The target was an MmcQ/YjbR family DNA-binding protein from Paenibacillus.

Target sequence: MNTTEIMEYALSKPGAAADRPFDNETDVLRVGGKMFALLPSGAAPGEGSVTLKCPPEEAELLRMQYPEAVKPGYHMNKRHWNTVRLDGSLDPQEIMDMVDVSYMLVRGSLSKKMQQHILQHGGSDWNES

Starting nanobody, numbered sequentially along the chain: QVQLVESGGGLVQAGGSLRLSCAASRYSRPGKAMAWFRRAPGKEREFVAAIRGSDGSTYYADSVKGRFTISRDHAKNTVSLQMNSLRPEDTAVYYCAILLVYGTVDDELDYFYWGQGTRVTVSA

The two are predicted to dock like this:
Amino acid sequence: MNTTEIMEYALSKPGAAADRPFDNETDVLRVGGKMFALLPSGAAPGEGSVTLKCPPEEAELLRMQYPEAVKPGYHMNKRHWNTVRLDGSLDPQEIMDMVDVSYMLVRGSLSKKMQQHILQHGGSDWNES
Amino acid sequence: QVQLVESGGGLVQAGGSLRLSCAASRYSRPGKAMAWFRRAPGKEREFVAAIRGSDGSTYYADSVKGRFTISRDHAKNTVSLQMNSLRPEDTAVYYCAILLVYGTVDDELDYFYWGQGTRVTVSA
Repeated sequence: MNTTEIMEYALSKPGAAADRPFDNETDVLRVGGKMFALLPSGAAPGEGSVTLKCPPEEAELLRMQYPEAVKPGYHMNKRHWNTVRLDGSLDPQEIMDMVDVSYMLVRGSLSKKMQQHILQHGGSDWNES
Repeated sequence: QVQLVESGGGLVQAGGSLRLSCAASRYSRPGKAMAWFRRAPGKEREFVAAIRGSDGSTYYADSVKGRFTISRDHAKNTVSLQMNSLRPEDTAVYYCAILLVYGTVDDELDYFYWGQGTRVTVSA
């Protein structure tokens, strides 16, 4: 699974949006204005990565289970974020599960009003209705 | 990606019983909880029952307590809802859902994966 495929999968989540706020070299995916995925752009095929939020105990277990592919989050809180290599060593479905966990942790941290707004209006298009 | 498929809905007379089932097509890790929600015509979706994966603890809405029983088959990654002593007000579309990360078991906003629902109609 490559960075383009992960980007498309992450953007499929209700209310997900992407920007490049700092350096044009990292795509940041947000829900409700908060980051849930970071993707360095321009990586060679097989050398991409994604940085995702994870519950602290699960983050630690994943690093132990996949010590070469899953590292503490680069430039992020290492207790809550992992950087995952996109080098073909992990099952694409497991990476998609990690994206889902990250998205839900961040969406779940938003106010209940904001979450309701996202779910009612954030299907394929983010519009107020 | 995870898909949830509900079954077992139908038409039943008041006082009757139905058993709903929900199967997850794939899930590489256990969910934190599995739950049933329902939506009656013209009403908002409401919590019915949940079962936590960690310890099997069960939770029920007051309106169904004592009549409905939630259970989970870990080997088949399914959840079931036994509905006894059904009333016309139990008429609704019933949805299965998975709590992916820790959250409040009776808050639909904390659930990530949802089924398409199965209709239950209870006639007077």

All structures and binding effects described here came from computation, not from measurement.

## Step 1

The nanobody carrying Arg26Tyr + Val101Tyr was predicted to bind much more weakly than the starting design. In CDR1, Tyr26 rested against target Gln93, which arginine had only grazed. In CDR3, valine had fitted against target Val101, Met104 and Leu105; tyrosine kept only Leu105 and reached Pro55. The ring may have been too large for this hydrophobic patch.

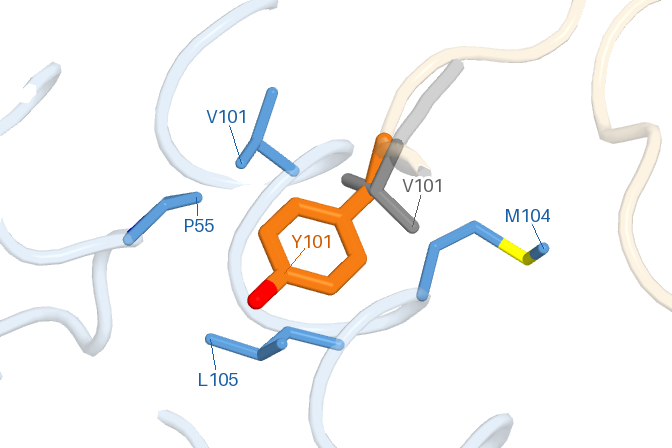
Val101Tyr is shown with the old side chain gray, the new one orange, and target Pro55, Val101, Met104 and Leu105 blue. The close-ups each come from a single predicted structure, whose polar contacts are dashed; the discussion ignores those that don't recur across predictions.

## Step 2

Arg29Gln + Tyr113Arg also gave a design predicted to bind far more weakly. Binder Arg29 had formed a salt bridge with target Glu58, while Tyr113 had lain against target Asp100 and hydrogen-bonded to it. The variant could not be placed reliably, so its contacts were unknown.

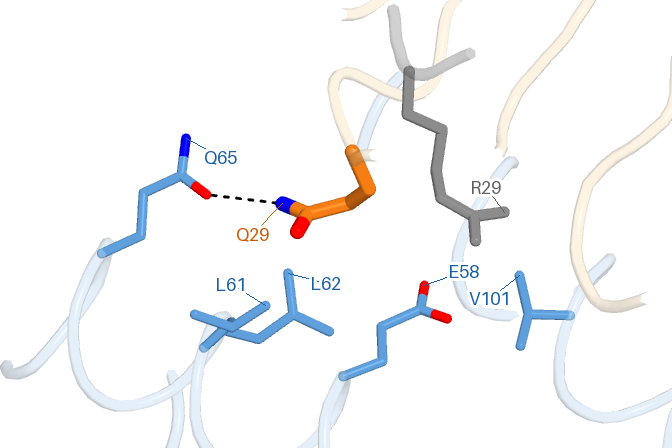
Arg29Gln is shown with target Glu58, Leu62 and Gln65.

## Step 3

With Pro30Phe + Thr104Ser, the nanobody was predicted to bind much more tightly, and it became the working design. Proline in CDR1 had made no lasting contact, whereas Phe30 nestled against target Glu58, Asp97, Met98 and Val101. Binder Arg29 gained bonds to target Gln65 and Glu94, and Tyr102 met target Pro55. Neither residue at binder position 104 engaged steadily, so burial of the new ring was the likelier cause, although it was not tested alone.

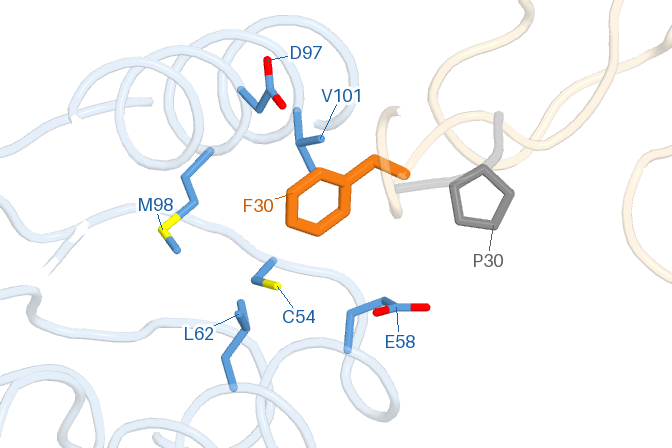
Pro30Phe is shown near target Glu58, Asp97, Met98 and Val101, with the old binder laid onto the new pose.

## Step 4

Arg29Gln + Leu109Lys + Tyr111Phe was predicted to bind far more weakly than the working design. Arg29 had contacted target Leu62, Gln65 and Glu94. In CDR3, Leu109 had leaned on target Lys112, Gln115 and Gln116, while Tyr111 only brushed target Met104. No dependable pose emerged, but a lysine near target Arg107 and Lys112 might have been repelled.

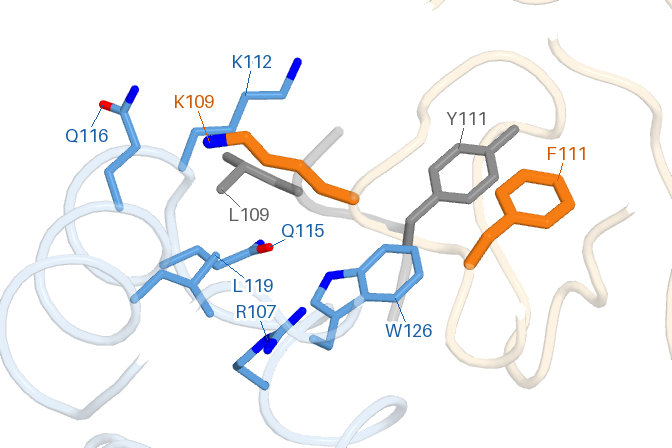
Leu109Lys and Tyr111Phe appear with target Arg107, Lys112, Gln115 and Gln116.

## Step 5

The CDR3 variant Val101Phe + Tyr102Met + Tyr113Asn was predicted to bind much more weakly. Phe101 exchanged target Val101 for Met104, Met102 let go of target Pro55, and Asn113 lost tyrosine's hydrogen bond and packing with target Asp100. Binder Leu100 also left that aspartate, suggesting that the center of the interface had loosened.

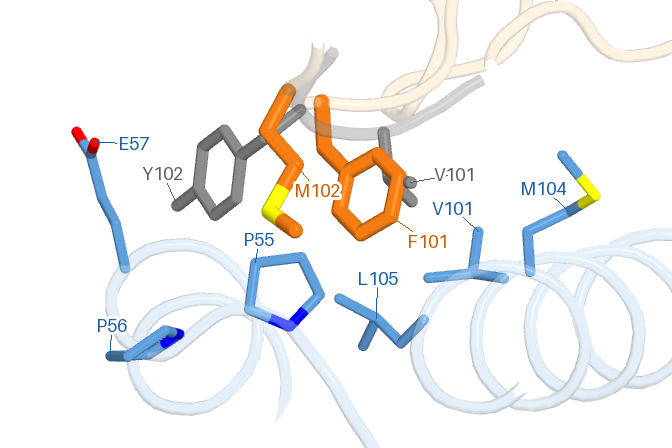
Val101Phe and Tyr102Met appear with target Pro55, Val101, Met104 and Leu105.

## Step 6

The single mutant Phe112Ala was predicted to bind more tightly and became the working design. This CDR3 phenylalanine had touched target Lys13, Asp100, Tyr103 and Met104; alanine kept only Met104, and binder Tyr102 lost target Pro55. Lost contacts did not explain the gain, though the bulky ring may have fitted only with strain.

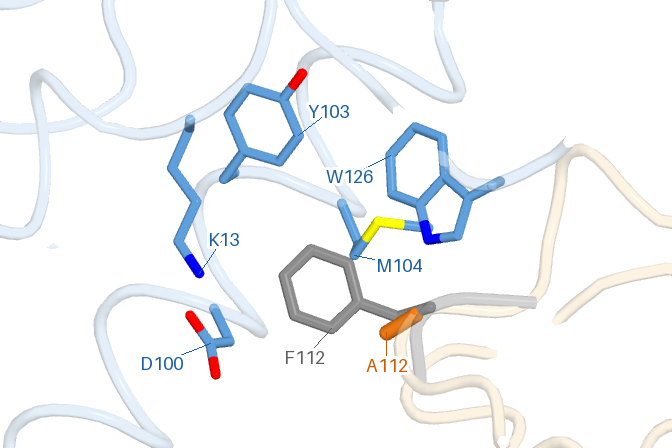
Phe112Ala is shown with target Lys13, Asp100, Tyr103 and Met104.

## Step 7

After Ser28Arg + Tyr111His, the nanobody was predicted to bind more weakly. The small CDR1 serine had hydrogen-bonded to target Asp97, whereas arginine merely skimmed Glu94. His111, like tyrosine, hardly reached target Met104. Despite gains by binder Gln1 and Tyr102, both Arg29 and Phe30 lost packing, suggesting that the long arginine disturbed its neighbors.

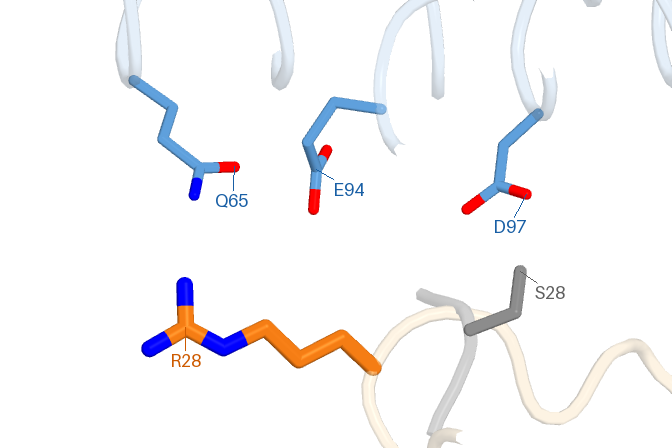
Ser28Arg is shown with target Gln65, Glu94 and Asp97.

## Step 8

Arg26Ala + Ser28Arg + Asp107Gly was likewise predicted to bind more weakly. In the working design, Arg26 formed a salt bridge and Ser28 a hydrogen bond with target Asp97, while Asp107 in CDR3 paired with target Lys112. None of the replacements held a contact, and the pose shifted, plausibly because these polar anchors were gone.

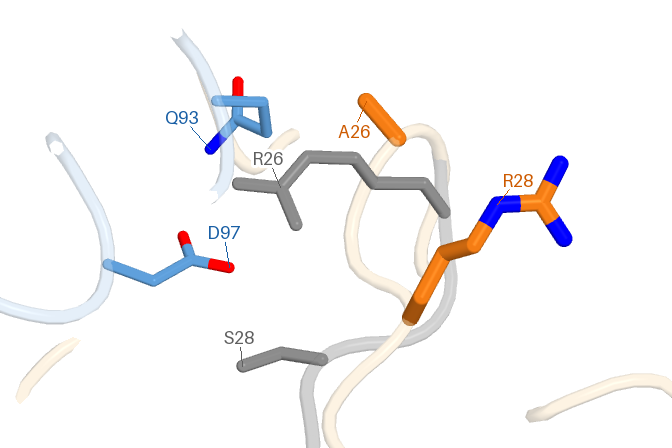
Ser28Arg and Arg26Ala appear with target Gln93 and Asp97.

## Step 9

Combining Arg29Tyr + Ala112Met produced a nanobody predicted to bind far more weakly. Tyr29 gave up arginine's contacts with target Leu62, Gln65 and Glu94 and only grazed Asp97, while binder Phe30 lost much of its packing. Met112 added contacts with target Lys13 and Asp100, which apparently could not offset the disruption in CDR1.

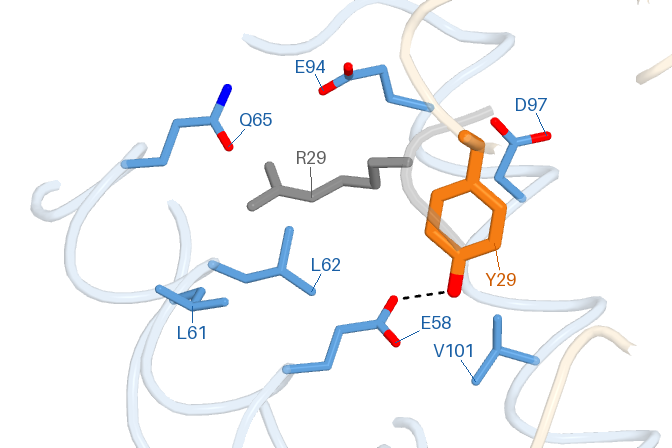
Arg29Tyr is shown with target Leu62, Gln65, Glu94 and Asp97.

## Step 10

With Ala112Leu alone, the design was predicted to bind more weakly. Leucine kept target Met104 and added Asp100, and binder Gln1 and Arg26 gained hydrogen bonds. The contacts again failed to explain the outcome, but alanine had now outperformed both leucine and phenylalanine, suggesting a preference for a small side chain.

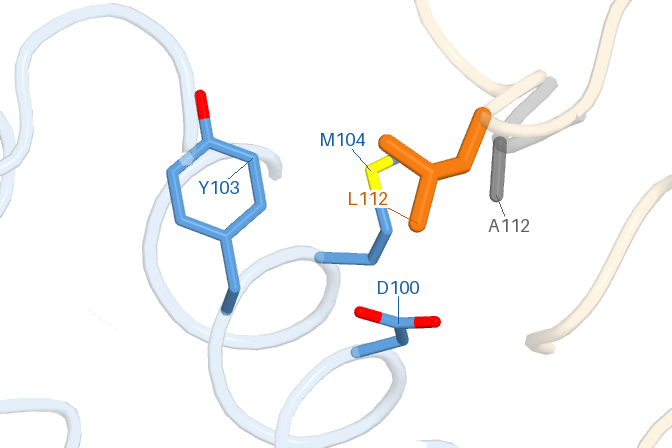
Ala112Leu is shown with target Asp100, Tyr103 and Met104.

## Step 11

The conservative variant Arg26Lys + Leu109Val was predicted to bind more weakly. Lys26 preserved the packing with target Gln93 and the salt bridge to Asp97. Val109 retained the backbone hydrogen bond to target Arg107 but no longer reached Lys112, so leucine's extra length may have mattered.

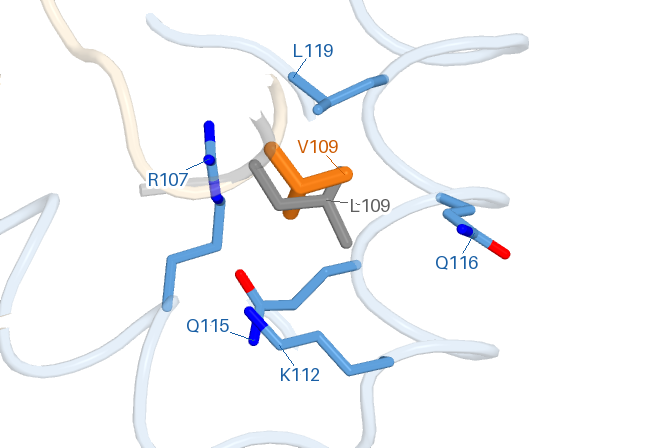
Leu109Val appears with target Arg107, Lys112, Gln115 and Gln116.

## Step 12

Arg26Asp + Tyr102Trp left the nanobody predicted to bind much more weakly, and its pose was uncertain. Aspartate put a negative charge where arginine had paired with target Asp97, making repulsion plausible. Binder Tyr102 had no stable contact to lose, although tryptophan's bulk could have contributed.

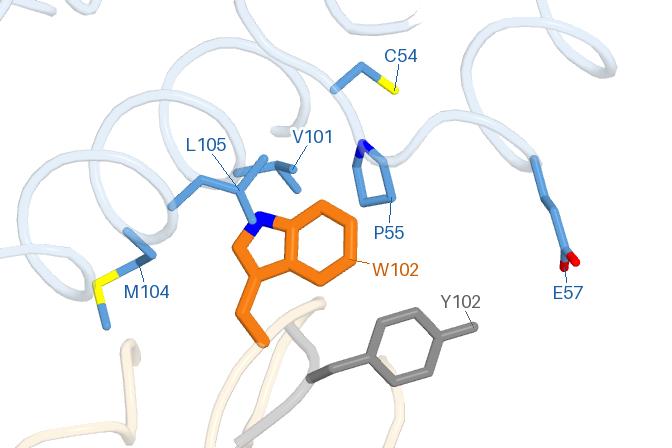
Tyr102Trp is shown near target Pro55, Val101 and Leu105, with the variant laid onto the earlier design's pose.

## Step 13

The design bearing Asp107Tyr + Leu109Trp was predicted to bind more weakly. Tyr107 replaced a salt bridge to target Lys112 with simple packing. Trp109 kept its backbone bond to target Arg107 and its contact with Gln116, but traded Lys112 and Gln115 for Leu119. The added aromatic surface seemed a poor exchange in this positively charged region.

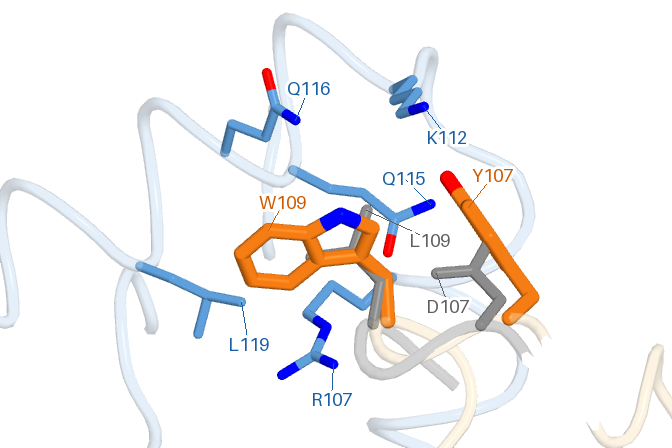
Leu109Trp and Asp107Tyr appear with target Arg107, Lys112, Gln116 and Leu119.

## Step 14

Arg29Gln + Gly31Ile + Asp110Arg was predicted to bind more tightly and became the working design. Gln29 hydrogen-bonded to target Gln65 and Glu94, giving up arginine's salt bridge and packing. Ile31, like glycine, made no steady contact, and Arg110 only brushed target Met104 and Gly108. Binder Arg26 gained a hydrogen bond to target Gln93 and Phe30 reached target Glu94, while binder Val101 and Asp107 lost target Val101 and Lys112, respectively.

CDR1 may have settled better, but no single mutation could be credited. Arg29Gln had also appeared in steps 2 and 4, with different partners and the opposite outcome.

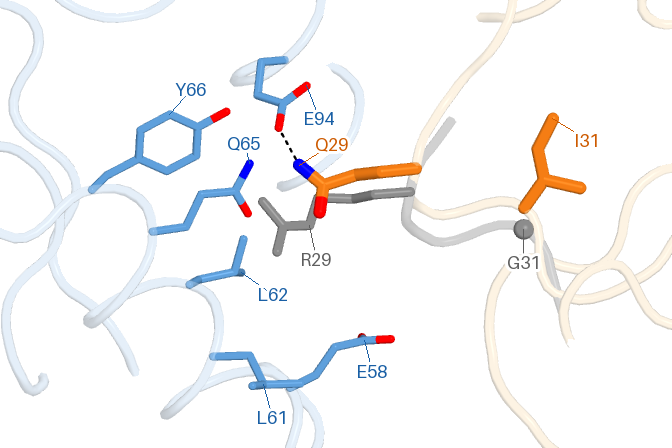
Arg29Gln and Gly31Ile appear with target Glu58, Leu62, Gln65 and Glu94.

## Step 15

With Arg26Tyr + Phe30Lys, the nanobody was predicted to bind far more weakly. Tyr26 still lay against target Gln93 but lost the hydrogen bond to it and the salt bridge to Asp97. Lys30 scarcely touched target Leu62, Met98 and Val101, a hydrophobic surface probably ill suited to a charge. Binder Gln29 also lost its hydrogen bonds.

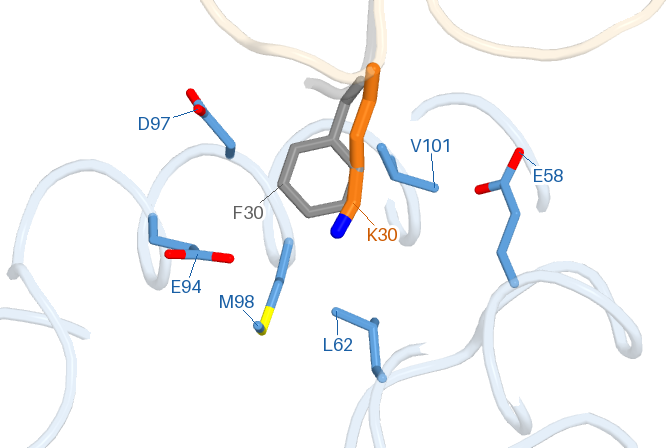
Phe30Lys is shown with target Glu58, Leu62, Met98 and Val101.

## The resulting design

The best design came from step 14 and carried Arg29Gln + Pro30Phe + Gly31Ile + Thr104Ser + Asp110Arg + Phe112Ala. It was predicted to bind much more tightly than the starting nanobody, with a confidently modeled interface.

Final sequence: QVQLVESGGGLVQAGGSLRLSCAASRYSQFIKAMAWFRRAPGKEREFVAAIRGSDGSTYYADSVKGRFTISRDHAKNTVSLQMNSLRPEDTAVYYCAILLVYGSVDDELRYAYWGQGTRVTVSA

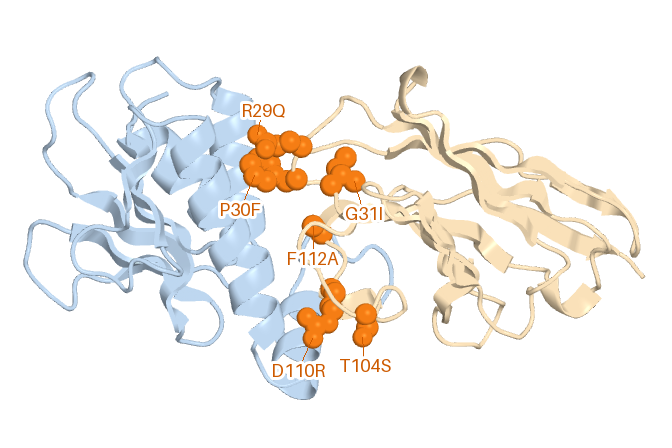
The final complex shows the target in pale blue, the binder in pale orange, and side chains that differ from the start as orange spheres.

In CDR1, the predictions favored an aromatic Phe30 against target Leu62, Met98 and Val101, surrounded by polar partners: Arg26 and Ser28 for target Asp97, Gln29 for target Gln65 and Glu94, and Lys32 for target Glu58. In CDR3, they favored aliphatic Leu100 and Val101 along the target helix from Asp100 to Leu105, Leu109 against target Lys112 and Gln116, a small Ala112, and Tyr113 hydrogen-bonded to target Asp100.

They disfavored larger side chains at binder position 112. Less certainly, because the mutations came in groups, they also disfavored replacing Arg26, Ser28 or Tyr113, placing lysine at 30 or 109, and introducing aromatic rings at 29, 101 or 109.